# Side-chain replacements in a nanobody against a thioredoxin-like domain

The target is a thioredoxin-like fold domain-containing protein from the Parcubacteria group.

Target sequence: MEEKTSRKINVILVASKGCHNCAEVKEILKEISPDFPELDVKETEVTTPEGRELVLKYGILSSPGVIINDELFSMGGATKNELVKKFEELKKSNSQ

Starting nanobody, numbered sequentially along the chain: QVQLVESGGGLVQAGGSLRLSCAASGIRLSNIGMAWYRQDPGKQRALVARILDDGNINYDDSVKGRFTISRDNAKNTVHLQMNSLKPEDTAVYYCNAEAELIGEEYWGQGTQVTVSS

The predicted pose of the binder on its target:
């Protein structure tokens, strides 16, 4: 069992079935993950109990909801540039 | 669990004002369509005012110019400012939220507004 020993950037992708913009964000996260080993990405579908709770907690209007470190980052999608910028900011503040 | 709690109702003379508030827990209102409905005895709830996620606002014709719906995202509340009240405005008023992404709709318990002559 692997142990979590470093600070992570927690990403939750709240997605719906057949969602084009969800697929795009997933591919972006895959593409950039080698550059951000501190990413911990989880995906939850809106129809699950966990997904439903997140939709209500954050007021997610359209999928995907992108939650980073317990804060709603975007809904309905995100661009590569937006994600990279956010993760670079978090890496910088995360030097502790 | 989601809860919507209305407040600010009461008895007021015609021509007076009331400010209704709807406080939410278990749901963030900032990105969700919100509305105020009224219910008269023996009738179904009828739309009074609605604020959509895009900022569009709809009013029933009978309240235009007298009622104003607004949202306070920091406090997670929605309000209905009711001015120039008439006896015809007497009803139970309900706060409504629609979480369209998951197909859910939520209602408060209602607050009584009574406008006397």
């Amino acid at each position: 069992m692997e142990e979590k020993t470093s600070r992570k950037i927690n990403v939750i992708l709240v997605a719906s079935k057949g969602c084009h913009n969800c697929a795009e964000v997933k591919e972006i996260l895959k593409e950039i993950s080698p550059d951000f080993p501190e990413l911990d990405v989880k995906e939850t579908e809106v129809t699950t109990p966990e997904g439903r709770e997140l939709v209500l907690k954050y007021g997610i209007l359209s999928s995907p909801g992108v939650i980073i470190n317990d804060e709603l980052f975007s809904m309905g999608g995100a661009t590569k540039n937006e994600l990279v910028k956010k993760f670079e900011e978090l890496k910088k503040s995360n030097s502790q | 669990q989601v809860q919507l709690v209305e407040s600010g109702g009461g008895l007021v003379q015609a021509g007076g004002s009331l400010r209704l508030s709807c406080a939410a827990s278990g749901i963030r209102l900032s990105n969700i369509g919100m509305a105020w409905y009224r219910q008269d005895p023996g009738k179904q709830r009828a739309l009074v005012a609605r604020i959509l996620d895009d900022g569009n606002i709809n009013y029933d014709d009978s309240v235009k110019g007298r009622f104003t719906i607004s949202r306070d995202n920091a406090k997670n509340t929605v309000h209905l400012q009711m001015n120039s009240l008439k006896p015809e405005d007497t009803a139970v008023y309900y706060c409504n939220a629609e979480a369209e992404l998951i197909g859910e709709e939520y209602w408060g318990q209602g607050t009584q507004v009574t406008v006397s002559s």

All structures and binding outcomes described here are computed predictions rather than measurements.

## CDR3 and CDR1 at target residues 52–59

Trial 1. With p.Ile102Thr installed, the nanobody is predicted to be an inferior binder. Its CDR3 residue Ile102 packs against Arg52, Val55 and Leu56 on a target helix, whereas the variant cannot be placed reliably. Threonine keeps the β-branch but is smaller and more polar, and probably covers this largely nonpolar patch less well.

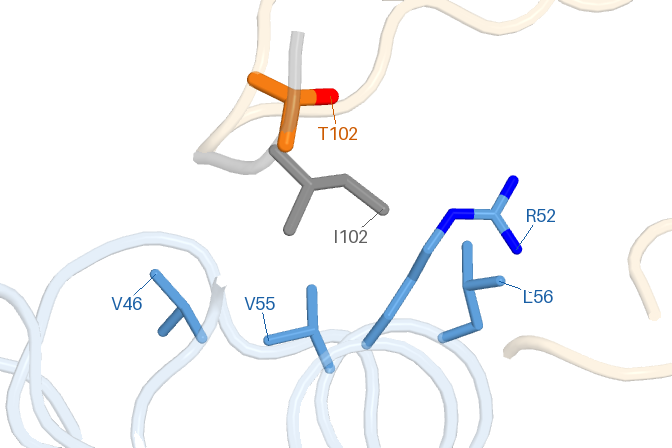
Replacement p.Ile102Thr, laid onto the earlier pose near target Arg52, Val55 and Leu56, with the old side chain gray, the new one orange and target residues blue. These views use one predicted model apiece and draw its polar contacts as dashes; the discussion ignores those that don't recur across predictions.

Trial 2. Set against the incumbent, still the starting design, p.Asn31Tyr is predicted to underperform. In CDR1, Asn31 hydrogen-bonds to the backbone of target Gly59 and rests on target Met75. The tyrosine variant has no dependable pose, perhaps because a large ring cannot reproduce the short amide's geometry.

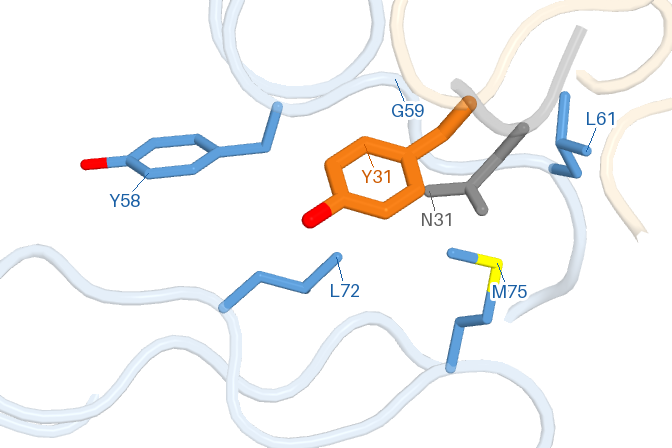
Replacement p.Asn31Tyr with target Gly59, Leu61 and Met75.

Trial 3. Calculations indicate that p.Arg28Glu/p.Gly33Leu/p.Ala99Val favors complex formation, and this variant becomes the incumbent. Binder residue 28 keeps its backbone hydrogen bond with target Leu56 and its contact with Tyr58, while trading Lys57 for Gly59. Binder residue 33 makes no consistent target contact before or after. In CDR3, Val99 packs on target Leu56, which alanine only grazed. The added nonpolar contact is a plausible benefit, although this trial cannot apportion credit.

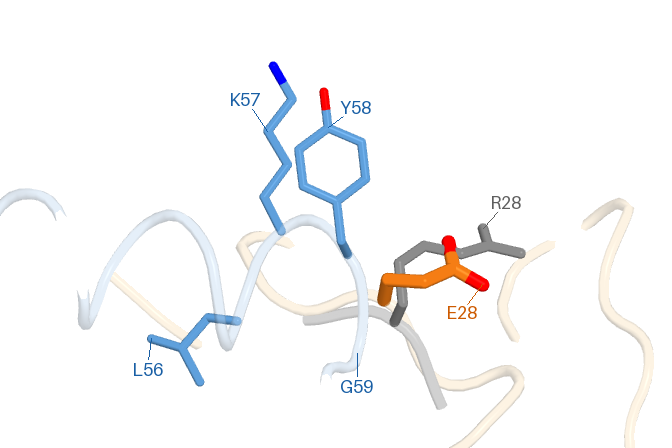
Replacement p.Arg28Glu with target Leu56, Lys57, Tyr58 and Gly59.

Trial 4. With the reversion p.Glu28Arg installed, the nanobody is predicted to be a roughly equivalent binder, so Glu28 stays. Arginine regains target Lys57 and releases Gly59, and the backbone bond to Leu56 persists. A main-chain interaction would explain this indifference to charge. The preceding gain therefore probably comes from binder Leu33, Val99 or both.

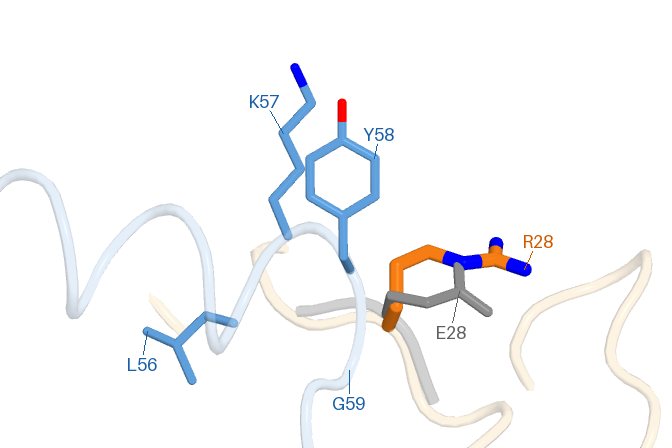
Replacement p.Glu28Arg with target Leu56, Lys57, Tyr58 and Gly59.

Trial 5. Relative to the incumbent, p.Ile102Met is predicted to underperform by a wide margin. Isoleucine's packing on target Arg52, Val55 and Leu56 gives way to an uncertain pose. Methionine is also hydrophobic, but longer, unbranched and more flexible, which suggests that shape matters here as well as polarity.

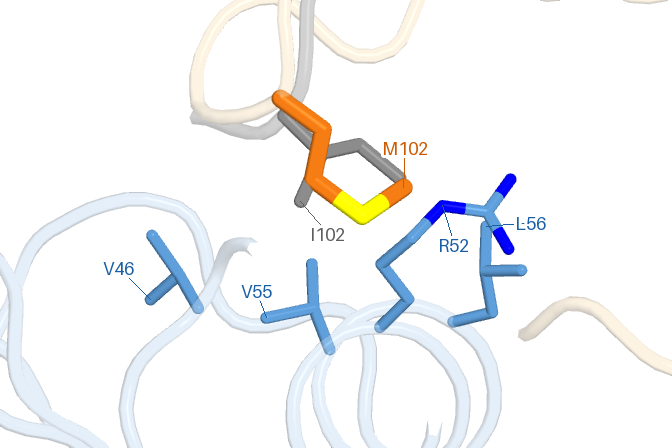
Replacement p.Ile102Met with target Val46, Arg52, Val55 and Leu56.

Trial 6. Calculations indicate that p.Asn31Thr/p.Val99Phe/p.Leu101Ile disfavors complex formation. In the incumbent, Asn31 touches target Leu61 and Met75, Val99 meets target Leu56, and Leu101 nestles among target Val46, Val55, Ile60, Leu61 and Ser62. No reliable pose emerges for the variant. Phenylalanine may crowd its site, and the β-branched threonine and isoleucine may fit poorly, but the effects cannot be separated.

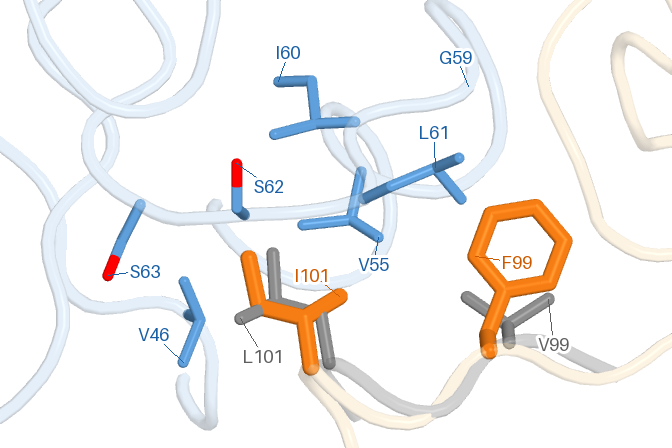
Replacements p.Val99Phe/p.Leu101Ile with target Val46, Val55, Ile60, Leu61 and Ser62.

## The rim around target Leu56

Trial 7. With p.Ile27Gly/p.Asp53Glu/p.Tyr106Ile installed, the nanobody is predicted to be a weaker binder. In CDR1, Ile27 packs on target Leu56, while glycine only brushes Leu56 and Lys57. CDR2 residue 53 touches target Leu61 as either acid. In CDR3, Ile106 still meets target Leu56 but lacks the hydrogen bond that the incumbent's tyrosine makes to target Arg52. Binder Asn31 and Ile32 also lose target Met75 and Gly59, respectively, suggesting a broader loosening of CDR1.

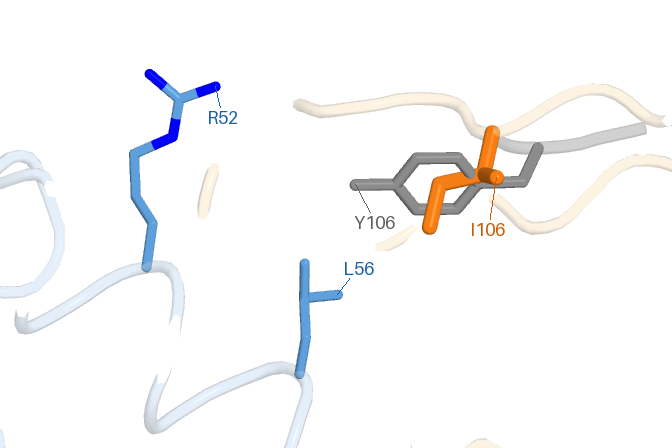
Replacement p.Tyr106Ile with target Arg52 and Leu56.

Trial 8. Compared with the incumbent, the CDR1 set p.Gly26Asp/p.Ile27Leu/p.Leu29Ile is predicted to perform better, and all three replacements are carried forward. Binder residue 26 still skims target Leu56, residue 27 still packs on it, and residue 29 has no lasting target contact in either form. Binder Glu28 loses its contact with target Gly59. These contacts do not explain the gain; a change in the loop's preferred shape is one possibility.

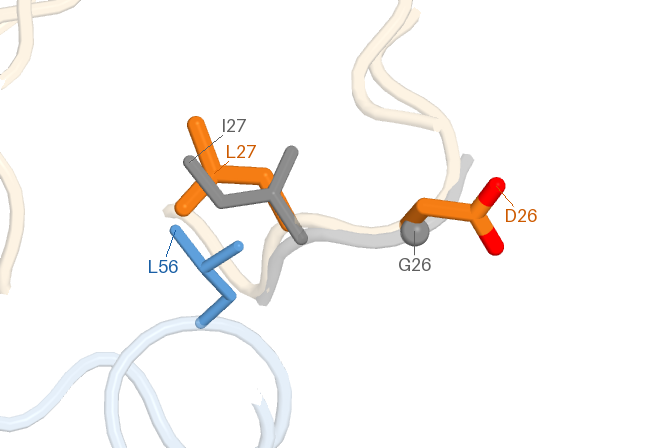
Replacements p.Gly26Asp/p.Ile27Leu with target Leu56.

Trial 9. Calculations indicate that p.Ile102Gln/p.Glu104His/p.Tyr106Leu strongly disfavors complex formation. All three original CDR3 residues engage target Arg52: Ile102 by packing, Glu104 through a salt bridge and Tyr106 through a hydrogen bond. The variant's placement is unresolved. Removing the negative charge and the hydroxyl while making residue 102 polar probably leaves that arginine poorly matched.

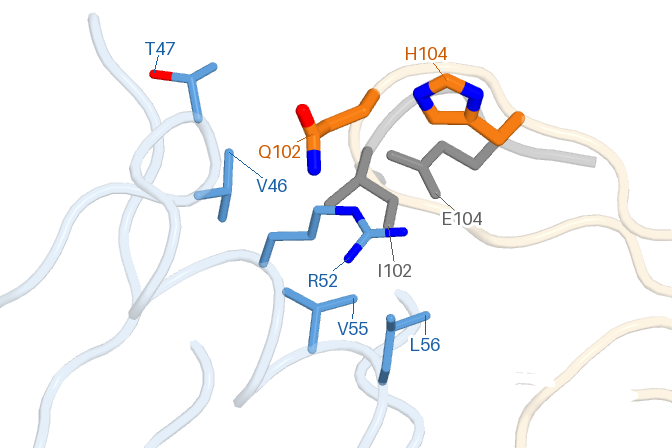
Replacements p.Ile102Gln/p.Glu104His, laid onto the earlier pose near target Arg52, Val55 and Leu56.

## The target 59–63 loop and the neighboring helix

Trial 10. With p.Glu28Met/p.Ile32Asn/p.Leu101Val installed, the nanobody is predicted to be a far inferior binder. In the incumbent, Glu28 bonds to the backbone of target Leu56, Ile32 lies on target Gly59, and Leu101 spans target Val46, Val55 and Ile60 through Ser63. The variant has no trustworthy pose. Since binder position 28 tolerates a charge reversal, the shorter Val101 and polar Asn32 are the likelier causes, though neither is tested alone.

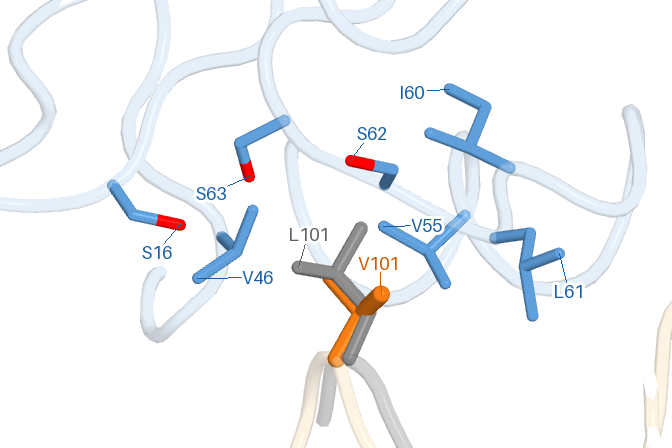
Replacement p.Leu101Val with target Val46, Val55 and Ile60 through Ser63.

Trial 11. Against the incumbent, p.Asn31Gln is predicted to fall far short. Asn31 here bonds to the backbone of target Gly59 and touches Met75. Glutamine loses both interactions and settles on target Leu61, as does binder Ile32. One extra methylene apparently carries the amide out of position, which, together with the tyrosine result, points to a need for a short side chain.

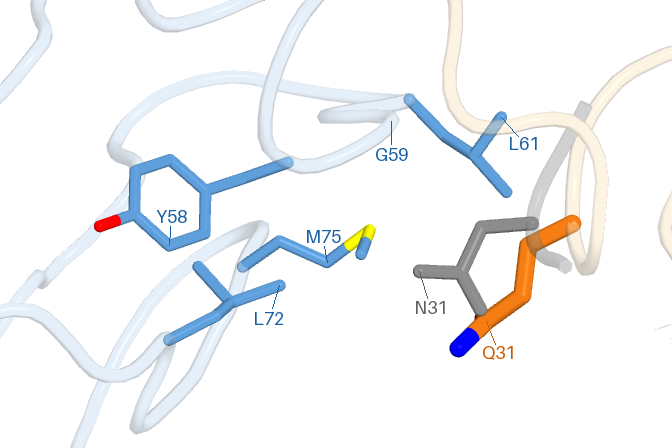
Replacement p.Asn31Gln with target Gly59, Leu61 and Met75.

Trial 12. Calculations indicate that p.Tyr106Ile, now on its own, strongly disfavors complex formation. Tyrosine hydrogen-bonds to target Arg52 and packs on Leu56, whereas isoleucine loses the bond and scarcely reaches the leucine. Binder Ile102 also loses target Arg52, and a new backbone bond between binder Glu28 and target Lys57 does not compensate. The ring and hydroxyl may help hold the arginine against CDR3.

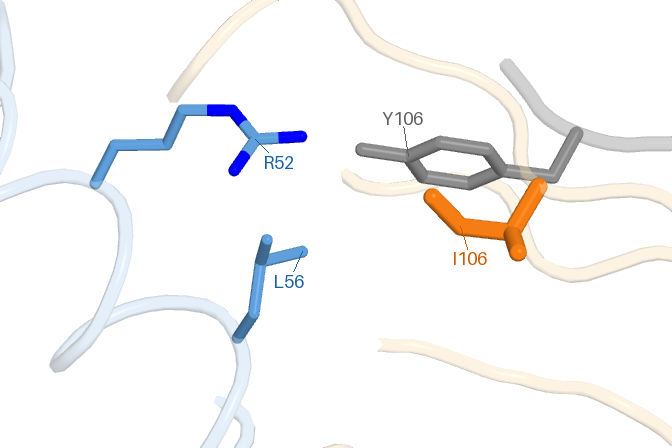
Replacement p.Tyr106Ile with target Arg52 and Leu56.

Trial 13. With p.Asp26Lys/p.Leu101Glu/p.Ile102Tyr installed, the nanobody is expected to be a much poorer binder, and its pose is uncertain. Binder Asp26 has only a glancing contact with target Leu56, but Leu101 and Ile102 cover the nonpolar surface around target Val55. Burying a carboxylate there and adding a bulky ring beside it could each be costly.

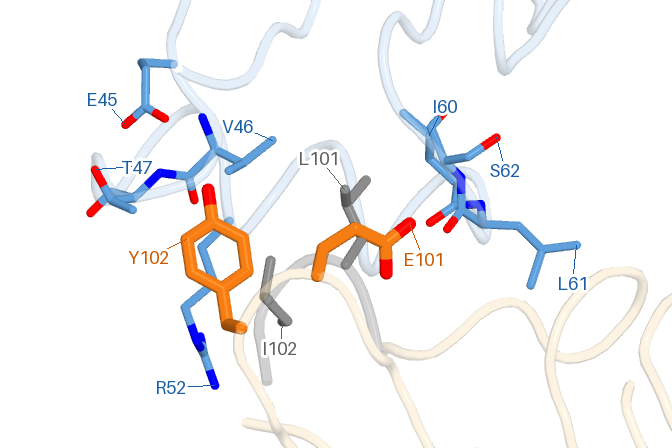
Replacements p.Leu101Glu/p.Ile102Tyr, laid onto the earlier pose near target Val46, Arg52, Ile60 and Leu61.

Trial 14. The p.Ile102Glu variant is predicted to trail the incumbent by a large margin and cannot be positioned with confidence. Glutamate might in principle pair with target Arg52, but binder Glu104 already does so. A charged group is probably a poor substitute for isoleucine against target Val55 and Leu56.

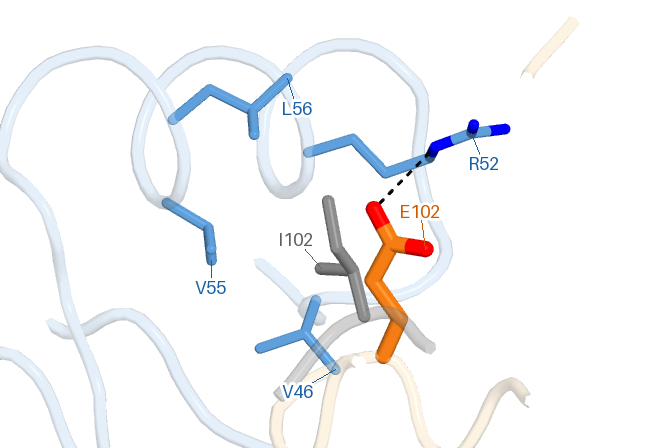
Replacement p.Ile102Glu with target Val46, Arg52, Val55 and Leu56.

Trial 15. Calculations indicate that p.Val99Ile strongly disfavors complex formation. Valine packs on target Leu56, while isoleucine makes only faint contact with target Val55, Leu56 and Ile60. The added methylene may be too much for a tight space, consistent with the decline in the set containing Phe99.

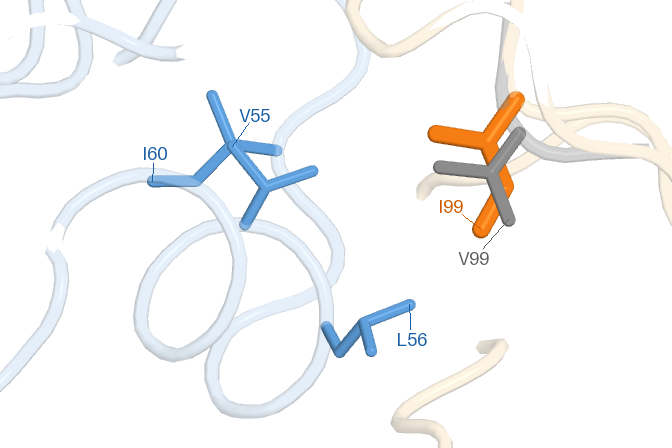
Replacement p.Val99Ile with target Val55, Leu56 and Ile60.

## CDR1 and CDR2 beside target Tyr58 and Leu61

Trial 16. With p.Glu28His installed, the nanobody is predicted to bind about equally well, and the incumbent is retained. Histidine preserves the backbone bond to target Leu56 and the packing on Tyr58, and adds contact with Gly59. Again, the main chain appears to matter more than the side chain.

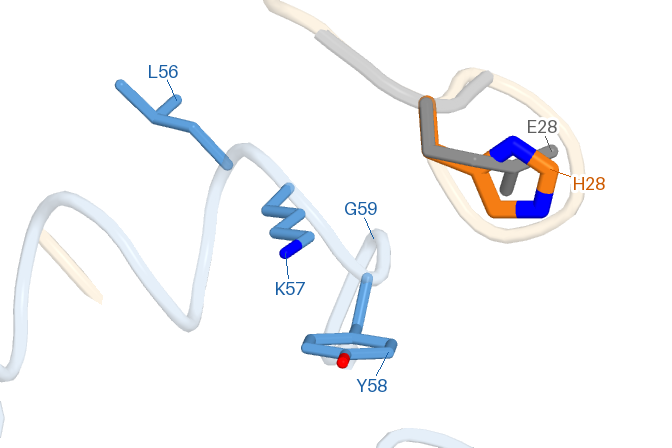
Replacement p.Glu28His with target Leu56, Lys57, Tyr58 and Gly59.

Trial 17. Set against the incumbent, p.Asp53Gly is predicted to outperform it and is kept. In CDR2, Asp53 lies against target Leu61, whereas glycine makes no steady target contact. Losing a contact can help if it spares a carboxylate from being desolvated against a hydrophobic side chain. That may apply here, and glycine could also relax the loop.

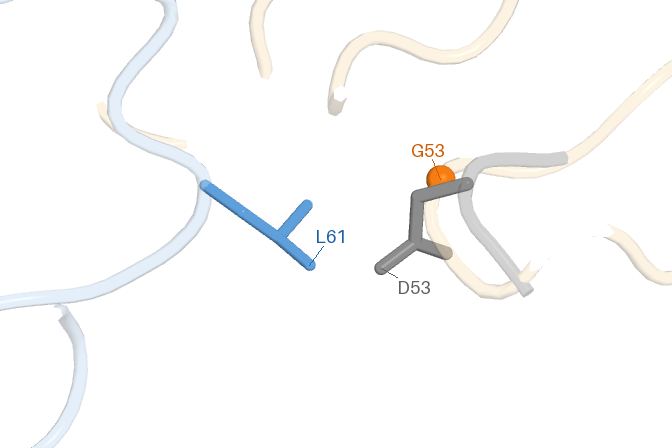
Replacement p.Asp53Gly with target Leu61.

## What the target wants from a binder

The best design overall is the trial 17 variant, carrying p.Gly26Asp/p.Ile27Leu/p.Arg28Glu/p.Leu29Ile/p.Gly33Leu/p.Asp53Gly/p.Ala99Val. It is predicted to bind far better than the starting nanobody, with moderate confidence in the modelled interface.

Its sequence is: QVQLVESGGGLVQAGGSLRLSCAASDLEISNILMAWYRQDPGKQRALVARILGDGNINYDDSVKGRFTISRDNAKNTVHLQMNSLKPEDTAVYYCNAEVELIGEEYWGQGTQVTVSS

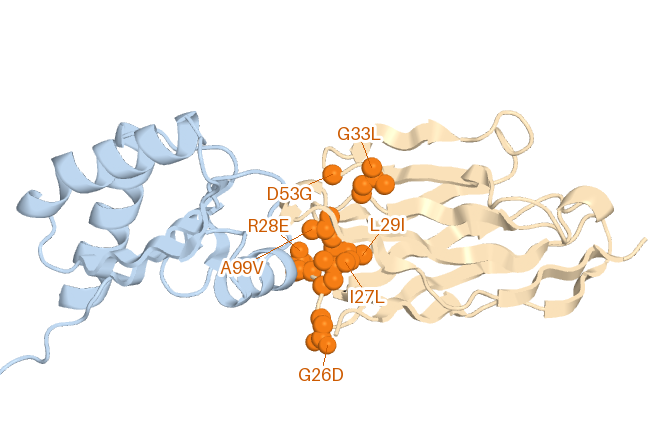
The whole final complex, with the target pale blue, the binder pale orange and side chains that differ from the start shown as orange spheres.

The predictions favor closely fitted nonpolar cover for target Val55, Leu56 and the adjoining loop. Target Leu56 is enclosed by binder framework Val2 together with Leu27, Val99, Ile102 and Tyr106. Isoleucine is preferred at binder position 102 over smaller, more flexible or charged alternatives, and valine over isoleucine at 99. Binder Leu101 reaches target Val46, Val55, Ile60, Leu61 and Ser62, and Ile32 covers target Gly59. Both appear worth keeping, although they are replaced only in combinations.

Around this core, the predictions favor specific polar partners: an acid at binder position 104 and tyrosine at 106 for target Arg52, and asparagine at 31 for the backbone of target Gly59. Binder position 28 supplies a backbone bond to target Leu56 and accepts glutamate, arginine or histidine. At binder position 53, beside target Leu61, glycine is preferred to aspartate.

The changes to avoid, according to the predictions, are longer side chains at binder positions 31 and 99, polar or charged groups in the 101–102 pair, and loss of the tyrosine at 106. Even a single added methylene can be computed to weaken binding sharply.